# Minibinder side chains at the surface of a death-on-curing toxin

A phenylalanine projects from a helix of the target, a type II toxin-antitoxin system death-on-curing family toxin from Rubrobacteraceae, in a nonpolar patch bordered by charged residues. An 84-residue minibinder covers this patch with its first and third helices. All structures here are computer models, and every binding effect is a prediction drawn from them, not a measurement.

Target sequence: MPPLGKKPGLPEVLFFHTVSIEQYGGSEGVRDKESLLAAIERPWQASFGQEHFVSTFERAAALMETIIRRHPFVDGNKRTATASASYLLSTFGYEIEAEQQDLEDFAVSIAVGGMDTTENSHWFERHSRKS

Starting binder sequence: DEEDAEILLELLREAYRIYRRESGGGHPDSEDDVRHLKKIFKVFFERFVKDHDDDNDELFEAFEEFMSNLRPIFLALRLLDRLR

A model of the two together, with the target as the first chain:
Amino acid sequence: MPPLGKKPGLPEVLFFHTVSIEQYGGSEGVRDKESLLAAIERPWQASFGQEHFVSTFERAAALMETIIRRHPFVDGNKRTATASASYLLSTFGYEIEAEQQDLEDFAVSIAVGGMDTTENSHWFERHSRKS
Amino acid sequence: DEEDAEILLELLREAYRIYRRESGGGHPDSEDDVRHLKKIFKVFFERFVKDHDDDNDELFEAFEEFMSNLRPIFLALRLLDRLR
């Protein structure tokens, strides 16, 4: 039985970017389109029939990491990445539940680096509830 | 495809801007808000399809997919307010 959730599409991610810029400032634009498309695909990539990321939380982490670290937009990469991860989780029946400071600290920690996708997925596990 | 996504984005941007104006600048939160925004999106999409005589199955599929996930979209938009 296929999962109920949904891979975020380019329209959804671009919509989050546009809203992020219009409401919170910065320059709108895609700096690196290939990096953006790769970021959207990363959570569902597979090699030799094996998916690289299986849990929803791993997929959310992979998506958020790739947008933040590859920086495909001119501005708003952290906001767009966070909204896109929230969207992904929501389509699989999970909602992020975190204090504002915890969420901001997490996004910054991803930009700084030092933790792998599995470690970041544990943050999502601790800060998401089933909806 | 990428071109269809950009066309859809233009549609959604305009519709959302109108929703924000009519709702006093807020993001949708209640079930009534969701219904209102869904109605605006549908009106804009129907006008676009009517003005362009050709069907675009890929664009229609992208729109329907966006519309089927409006609640996850609204939750994500509310989260953006908390990253200030």
């Amino acid at each position: 039985m296929p999962p109920l959730g949904k891979k975020p599409g380019l329209p959804e991610v671009l919509f989050f970017h546009t809203v992020s810029i219009e409401q919170y400032g910065g320059s709108e634009g895609v700096r690196d389109k290939e990096s953006l498309l790769a970021a959207i695909e990363r959570p569902w990539q597979a090699s030799f029939g094996q998916e690289h990321f299986v849990s929803t939380f791993e997929r959310a982490a992979a998506l958020m990491e790739t947008i933040i670290r590859r920086h495909p937009f001119v501005d708003g990469n952290k906001r767009t990445a966070t909204a896109s991860a929230s969207y992904l989780l929501s389509t699989f029946g999970y909602e992020i539940e975190a204090e504002q400071q915890d969420l901001e600290d997490f996004a910054v920690s991803i930009a700084v680096g030092g933790m792998d996708t599995t470690e970041n997925s544990h943050w999502f596990e601790r800060h998401s509830r089933k909806s | 495809d990428e071109e269809d996504a950009e066309i859809l984005l233009e549609l959604l941007r305009e519709a959302y801007r109108i929703y924000r104006r009519e709702s006093g600048g807020g993001h949708p939160d209640s079930e009534d808000d969701v219904r209102h925004l869904k109605k605006i999106f549908k009106v804009f999409f129907e006008r676009f399809v009517k003005d362009h005589d050709d069907d675009n199955d890929e664009l229609f599929e992208a729109f329907e997919e966006f519309m089927s996930n409006l609640r996850p979209i609204f939750l994500a938009l509310r989260l953006l307010d908390r990253l200030r």

Each candidate is made from the running best, initially the starting binder, and compared with it. Swaps always refer to binder residues.

## 1. Glu2Asp + Ala76Met

Glu2Asp + Ala76Met ranks about level with the running best. In helix 1, the shorter Asp2 gives up a salt bridge to target Lys33 and lies by target Pro2 and Pro3. In helix 3, Met76 keeps target Ala83 and trades Phe16 for Thr82 and Leu103. The binder repositions, apparently exchanging contacts for no net gain.

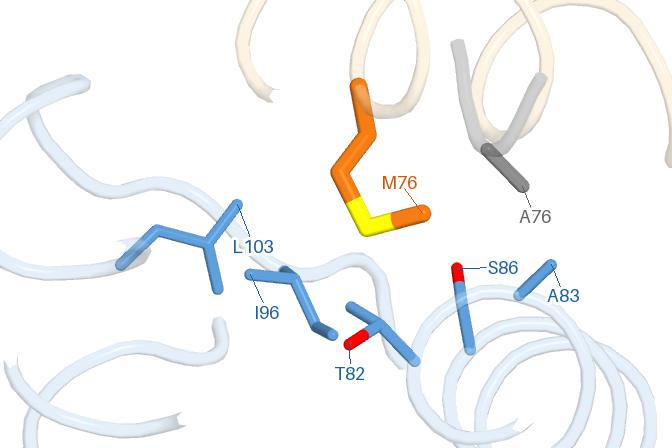
Ala76Met near target Thr82, Ala83 and Leu103, with the old binder overlaid on the new pose, the old side chain gray, the new one orange and target residues blue. Only one of the repeated predictions is pictured each time, with dashes for its possible hydrogen bonds; the description keeps to bonds found in a majority of the models.

## 2. Ala76Gly + Asp81Gln

No clear change in stability is predicted for Ala76Gly + Asp81Gln. Without its methyl group, position 76 only grazes target Phe16 and Ala83. Gln81 replaces a side-chain hydrogen bond to target Tyr24 with packing, while the backbone hydrogen bond persists.

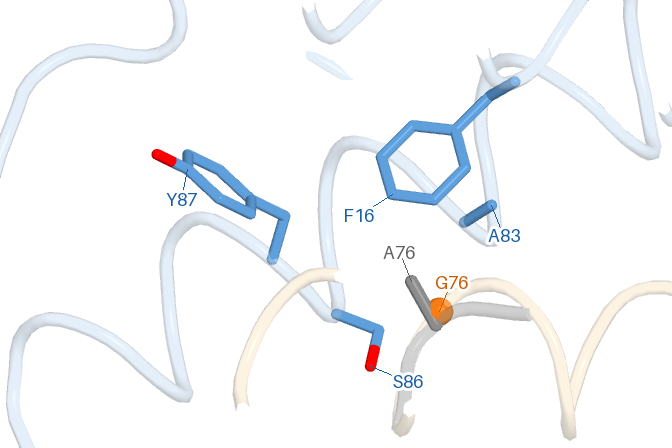
Ala76Gly beside target Phe16, Ala83, Ser86 and Tyr87.

## 3. Leu9Ile + Leu80Lys

Leu9Ile + Leu80Lys is predicted to destabilize the complex. Ile9, in helix 1, keeps target Phe15 but exchanges Leu14 for Pro11. In helix 3, Leu80 lay against target Val19, Ser20, Arg79 and Ala83; Lys80 instead reaches Glu104 and makes a backbone hydrogen bond to Arg79 as the binder shifts. A long, charged chain may suit that pocket poorly, though either swap could be responsible.

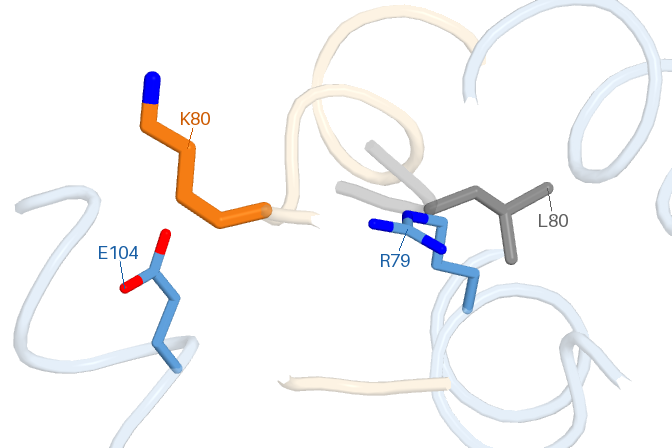
Leu80Lys with target Arg79 and Glu104, the old binder overlaid on the new pose.

## 4. Glu2Asp + Ile73Ala

With Glu2Asp + Ile73Ala, the candidate ranks far worse. Asp2 finds no lasting partner. Ala73, in helix 3, still meets target Phe16 and Tyr87 but no longer reaches Phe15. Since Glu2Asp was tolerated in candidate 1, underfilling this aromatic cluster is the likelier cause.

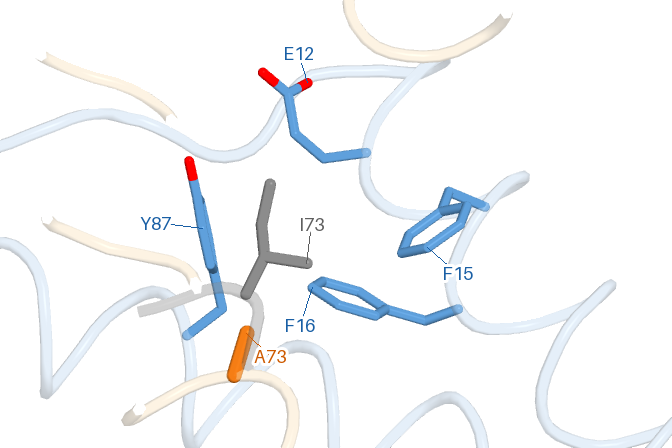
Ile73Ala among target Glu12, Phe15, Phe16 and Tyr87.

## 5. Tyr16Lys

Tyr16Lys is expected to hurt binding greatly. The helix 1 tyrosine covered target Phe15 and Val19, whereas lysine turns to target Thr18 and forms a salt bridge with Glu28. An exposed ion pair is probably poor compensation for a ring that shields nonpolar surface from water.

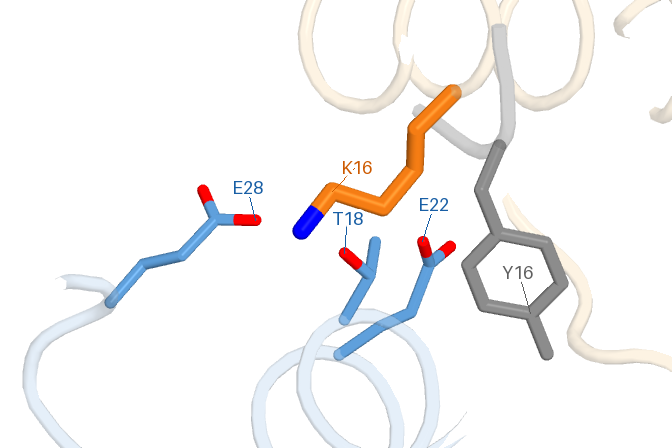
Tyr16Lys near target Thr18, Glu22 and Glu28, the old binder overlaid on the new pose.

## 6. Arg84Met

Arg84Met leaves the ranking essentially unchanged. The binder's C-terminal arginine only brushed target Tyr24 and Gln100. Methionine settles against Tyr24, but packing at a presumably mobile chain end seems to add little.

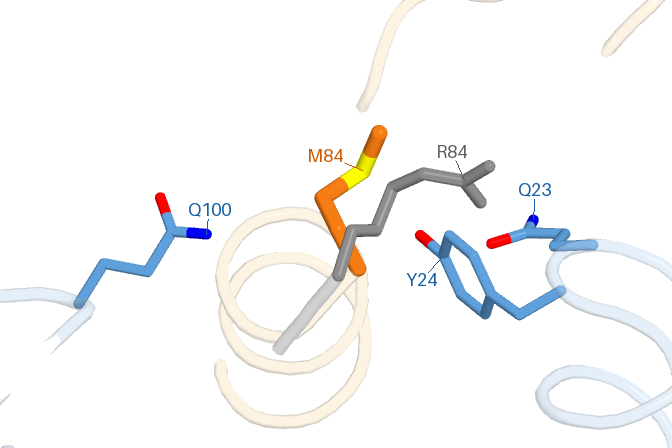
Arg84Met beside target Gln23, Tyr24 and Gln100.

## 7. Ala5Leu

Ala5Leu is expected neither to help nor to hurt. The larger helix 1 side chain keeps target Leu10, leaves Pro11 and extends to Leu14, Val30 and Lys33. Binder Glu2 and Leu9 lose packing, which may cancel the gain.

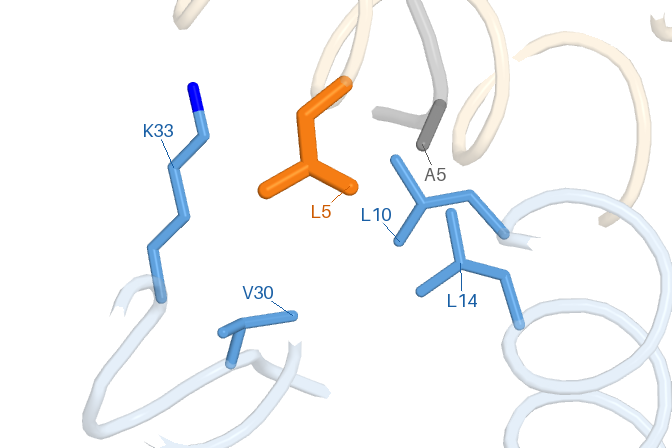
Ala5Leu among target Leu10, Leu14, Val30 and Lys33, the old binder overlaid on the new pose.

## 8. Arg84Lys

For Arg84Lys, predicted stability is about the same. Lysine retains the terminal positive charge and makes a hydrogen bond with target Arg79, but through the backbone, which asks little of the side chain.

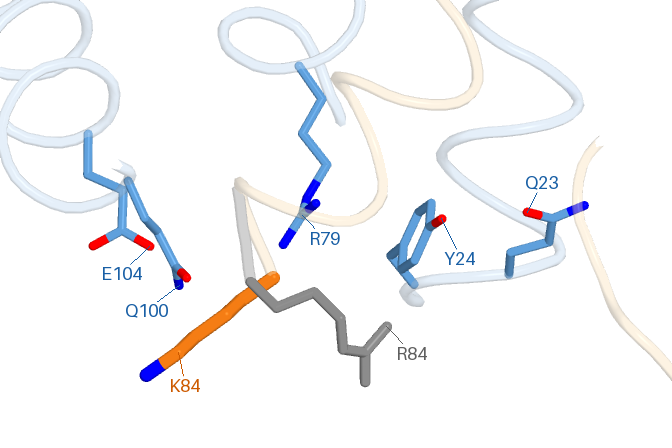
Arg84Lys near target Tyr24, Arg79, Gln100 and Glu104.

## 9. Leu12Ala + Ala76Lys

Leu12Ala + Ala76Lys ranks alongside the running best. Ala12, in helix 1, still touches target Phe15. Lys76 leaves target Phe16 and Ala83 for a strand, forming a salt bridge with Glu95 and a hydrogen bond to the Ile96 backbone. The binder moves, and new polar contacts may offset lost packing. The starting binder remains the running best.

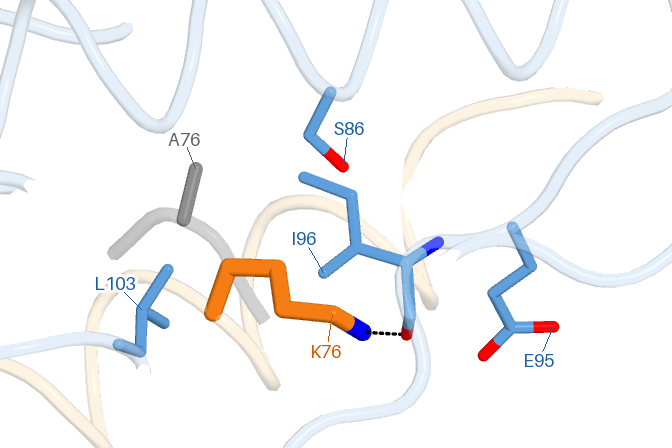
Ala76Lys near target Glu95 and Ile96, the old binder overlaid on the new pose.

## 10. Leu9Val + Leu75Gln

Leu9Val + Leu75Gln is predicted to stabilize the complex greatly. The compact Val9 keeps target Leu14 and Phe15 and adds Pro11. In helix 3, Leu75 rested against the charged target Glu95, whereas Gln75 hydrogen-bonds to target Ser90. A closer nonpolar fit and a better polar match could both contribute. Both swaps are carried forward in the new running best.

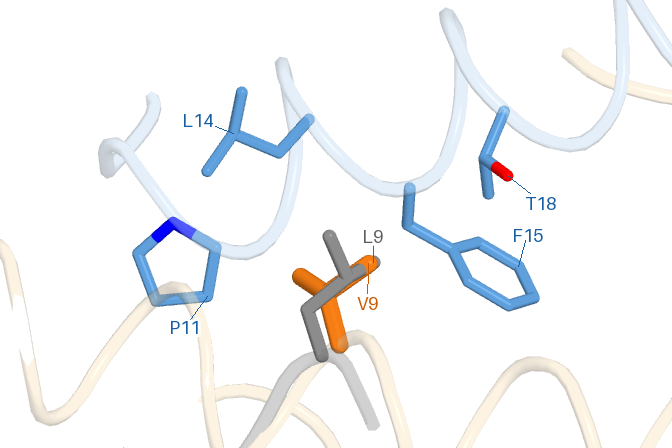
Leu9Val beside target Pro11, Leu14, Phe15 and Thr18.

## 11. Val9Leu + Tyr16Phe

Val9Leu + Tyr16Phe ranks far worse than the running best. Restoring leucine removes position 9's contact with target Pro11. Binder Phe16 covers target Phe15 and Val19 as tyrosine did, so its contacts reveal no cost of losing the hydroxyl. The result is consistent with a preference for Val9 but does not isolate it.

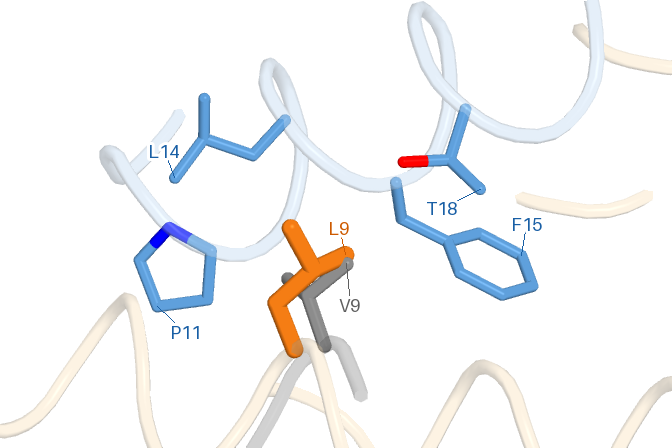
Val9Leu beside target Pro11, Leu14, Phe15 and Thr18.

## 12. Ile73Trp

Ile73Trp is predicted to destabilize the complex severely. Tryptophan meets the same target residues as isoleucine (Glu12, Phe15, Phe16 and Tyr87), but binder Glu2 and Ala5 lose their hold on target Leu10. The bulky ring may disturb how the helices sit. Together with candidate 4, this suggests a site sized for a medium side chain.

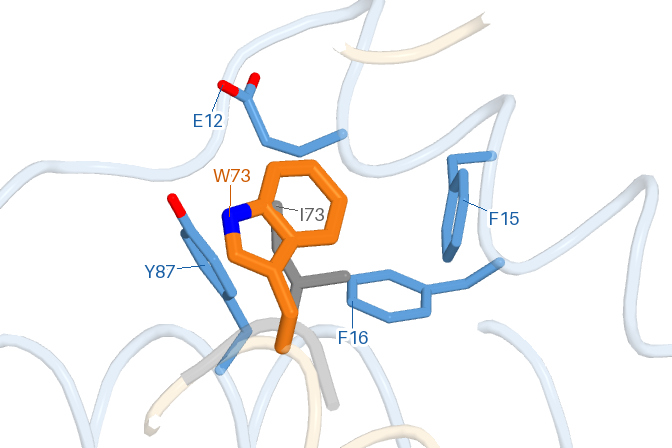
Ile73Trp among target Glu12, Phe15, Phe16 and Tyr87.

## 13. Leu12Asp + Leu80Phe

Leu12Asp + Leu80Phe is expected to hurt. Asp12 puts a carboxylate against the nonpolar ring of target Phe15. Phe80 spreads beyond target Arg79 and Ala83 to Phe16, Val19 and Ser20, while binder Asp81 and Arg82 lose hydrogen bonds to target Gln23 and Gln100. Either burial of charge or crowding could outweigh the wider packing.

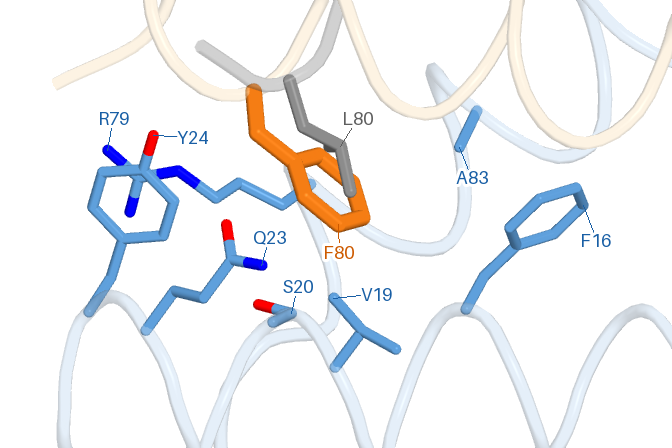
Leu80Phe among target Phe16, Val19, Ser20, Tyr24, Arg79 and Ala83.

## 14. Ala5Trp

The Ala5Trp candidate ranks worse. Tryptophan touches target Leu10 and Pro11, as alanine already did, and binder Glu2 and Leu8 lose packing nearby. This spot seems able to accommodate leucine, but not a large, rigid ring.

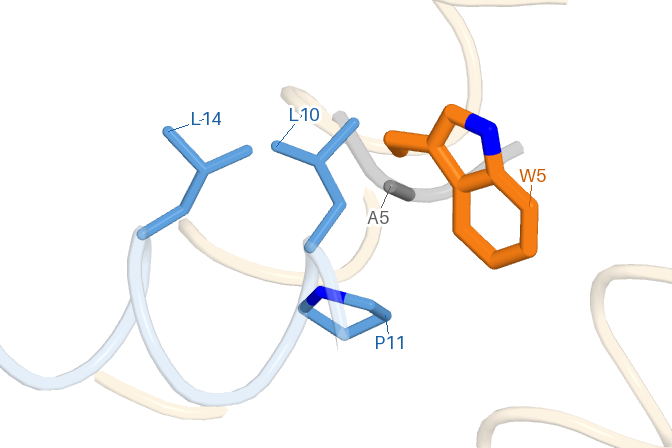
Ala5Trp beside target Leu10, Pro11 and Leu14.

## 15. Leu12Ala + Leu83Thr

For Leu12Ala + Leu83Thr, the prediction is a large destabilization. Ala12 stays against target Phe15. Leu83, in the binder's tail, lay against target Thr82, Leu103 and Glu104; the shorter, more polar threonine merely skims Arg79, and the binder shifts. Leu12Ala was tolerated in candidate 9, albeit in a different setting, so loss of the tail's hydrophobic anchor is the likelier explanation.

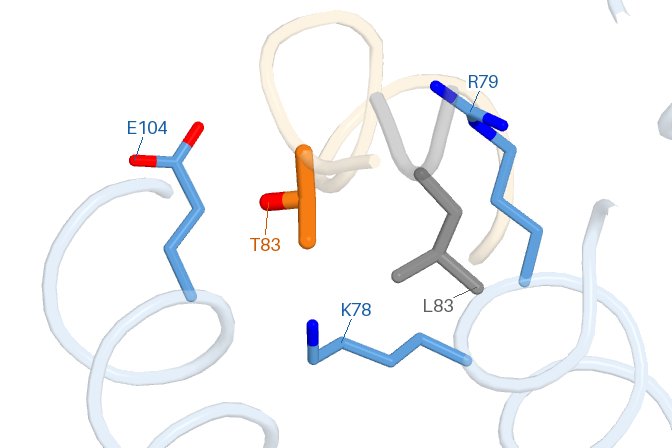
Leu83Thr near target Lys78, Arg79 and Glu104, the old binder overlaid on the new pose.

## 16. Leu80Ala

Leu80Ala is expected to help. Alanine retains contact with target Arg79 and Ala83, although a backbone hydrogen bond to Tyr24 disappears. Elsewhere, binder Arg20 and Gln75 gain hydrogen bonds to target Gln23 and Glu95, respectively, while binder Glu10 nears the like-charged target Glu28. A small side chain may let helix 3 seat better, consistent with the poorer Lys80 and Phe80 candidates. The swap joins the running best.

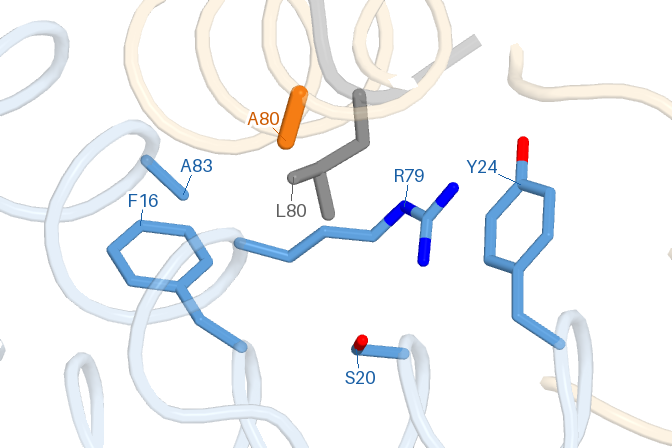
Leu80Ala among target Phe16, Ser20, Tyr24, Arg79 and Ala83.

## 17. Arg84Gln

Arg84Gln makes no appreciable difference to the ranking. Where arginine lightly touched target Arg79 and Glu104, glutamine makes backbone hydrogen bonds with them, while binder Asp81 loses its backbone bond to target Tyr24. The terminus again appears indifferent to its side chain, and the swap is not kept.

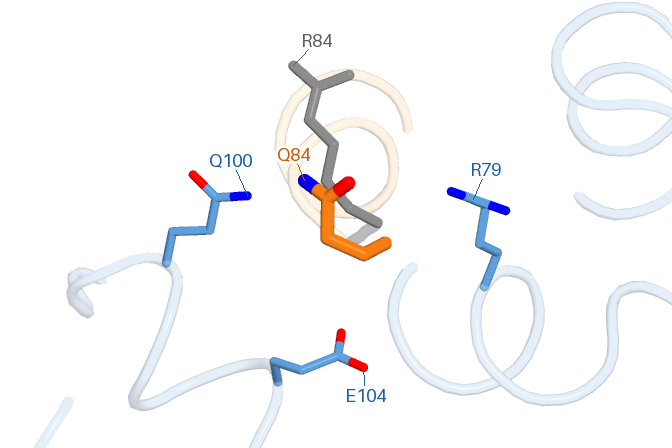
Arg84Gln near target Arg79, Gln100 and Glu104.

## Final design

The best design overall is candidate 16, carrying Leu9Val + Leu75Gln + Leu80Ala. It ranks far better than the starting binder, and its interface is predicted with confidence.

Final binder sequence: DEEDAEILVELLREAYRIYRRESGGGHPDSEDDVRHLKKIFKVFFERFVKDHDDDNDELFEAFEEFMSNLRPIFQALRLADRLR

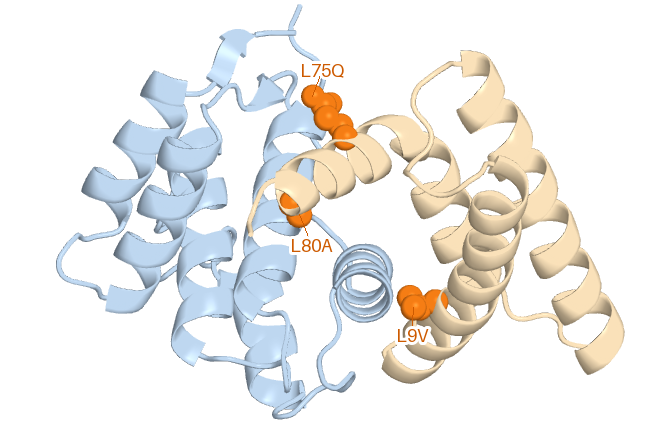
The whole final complex, with the target pale blue, the binder pale orange and side chains that differ from the start as orange spheres.

## What the predictions favor

The predictions favor closely fitted nonpolar contacts around target Phe15 and Phe16. On the binder, that means a medium aliphatic side chain such as Ile73 in the aromatic cluster and a ring such as Tyr16 over target Phe15 and Val19. At the tail, hydrophobic Leu83 appears to anchor the binder by target Thr82 and Leu103, and small Ala80 is preferred against target Arg79 and Ala83.

Compact Val9 by target Pro11 and polar Gln75 by target Ser90 and Glu95 are favored as a pair, with their separate contributions unresolved. Binder position 84 accepts varied side chains, and position 76 appears tolerant in the combinations tried.

The predictions argue against tryptophan at binder positions 5 and 73 and lysine at 16. Less certainly, because these swaps came in pairs, they disfavor shrinking 73 or 83, aspartate at 12, and long or bulky side chains at 80. An added salt bridge or broader contact is not, by itself, a sign of stronger predicted binding.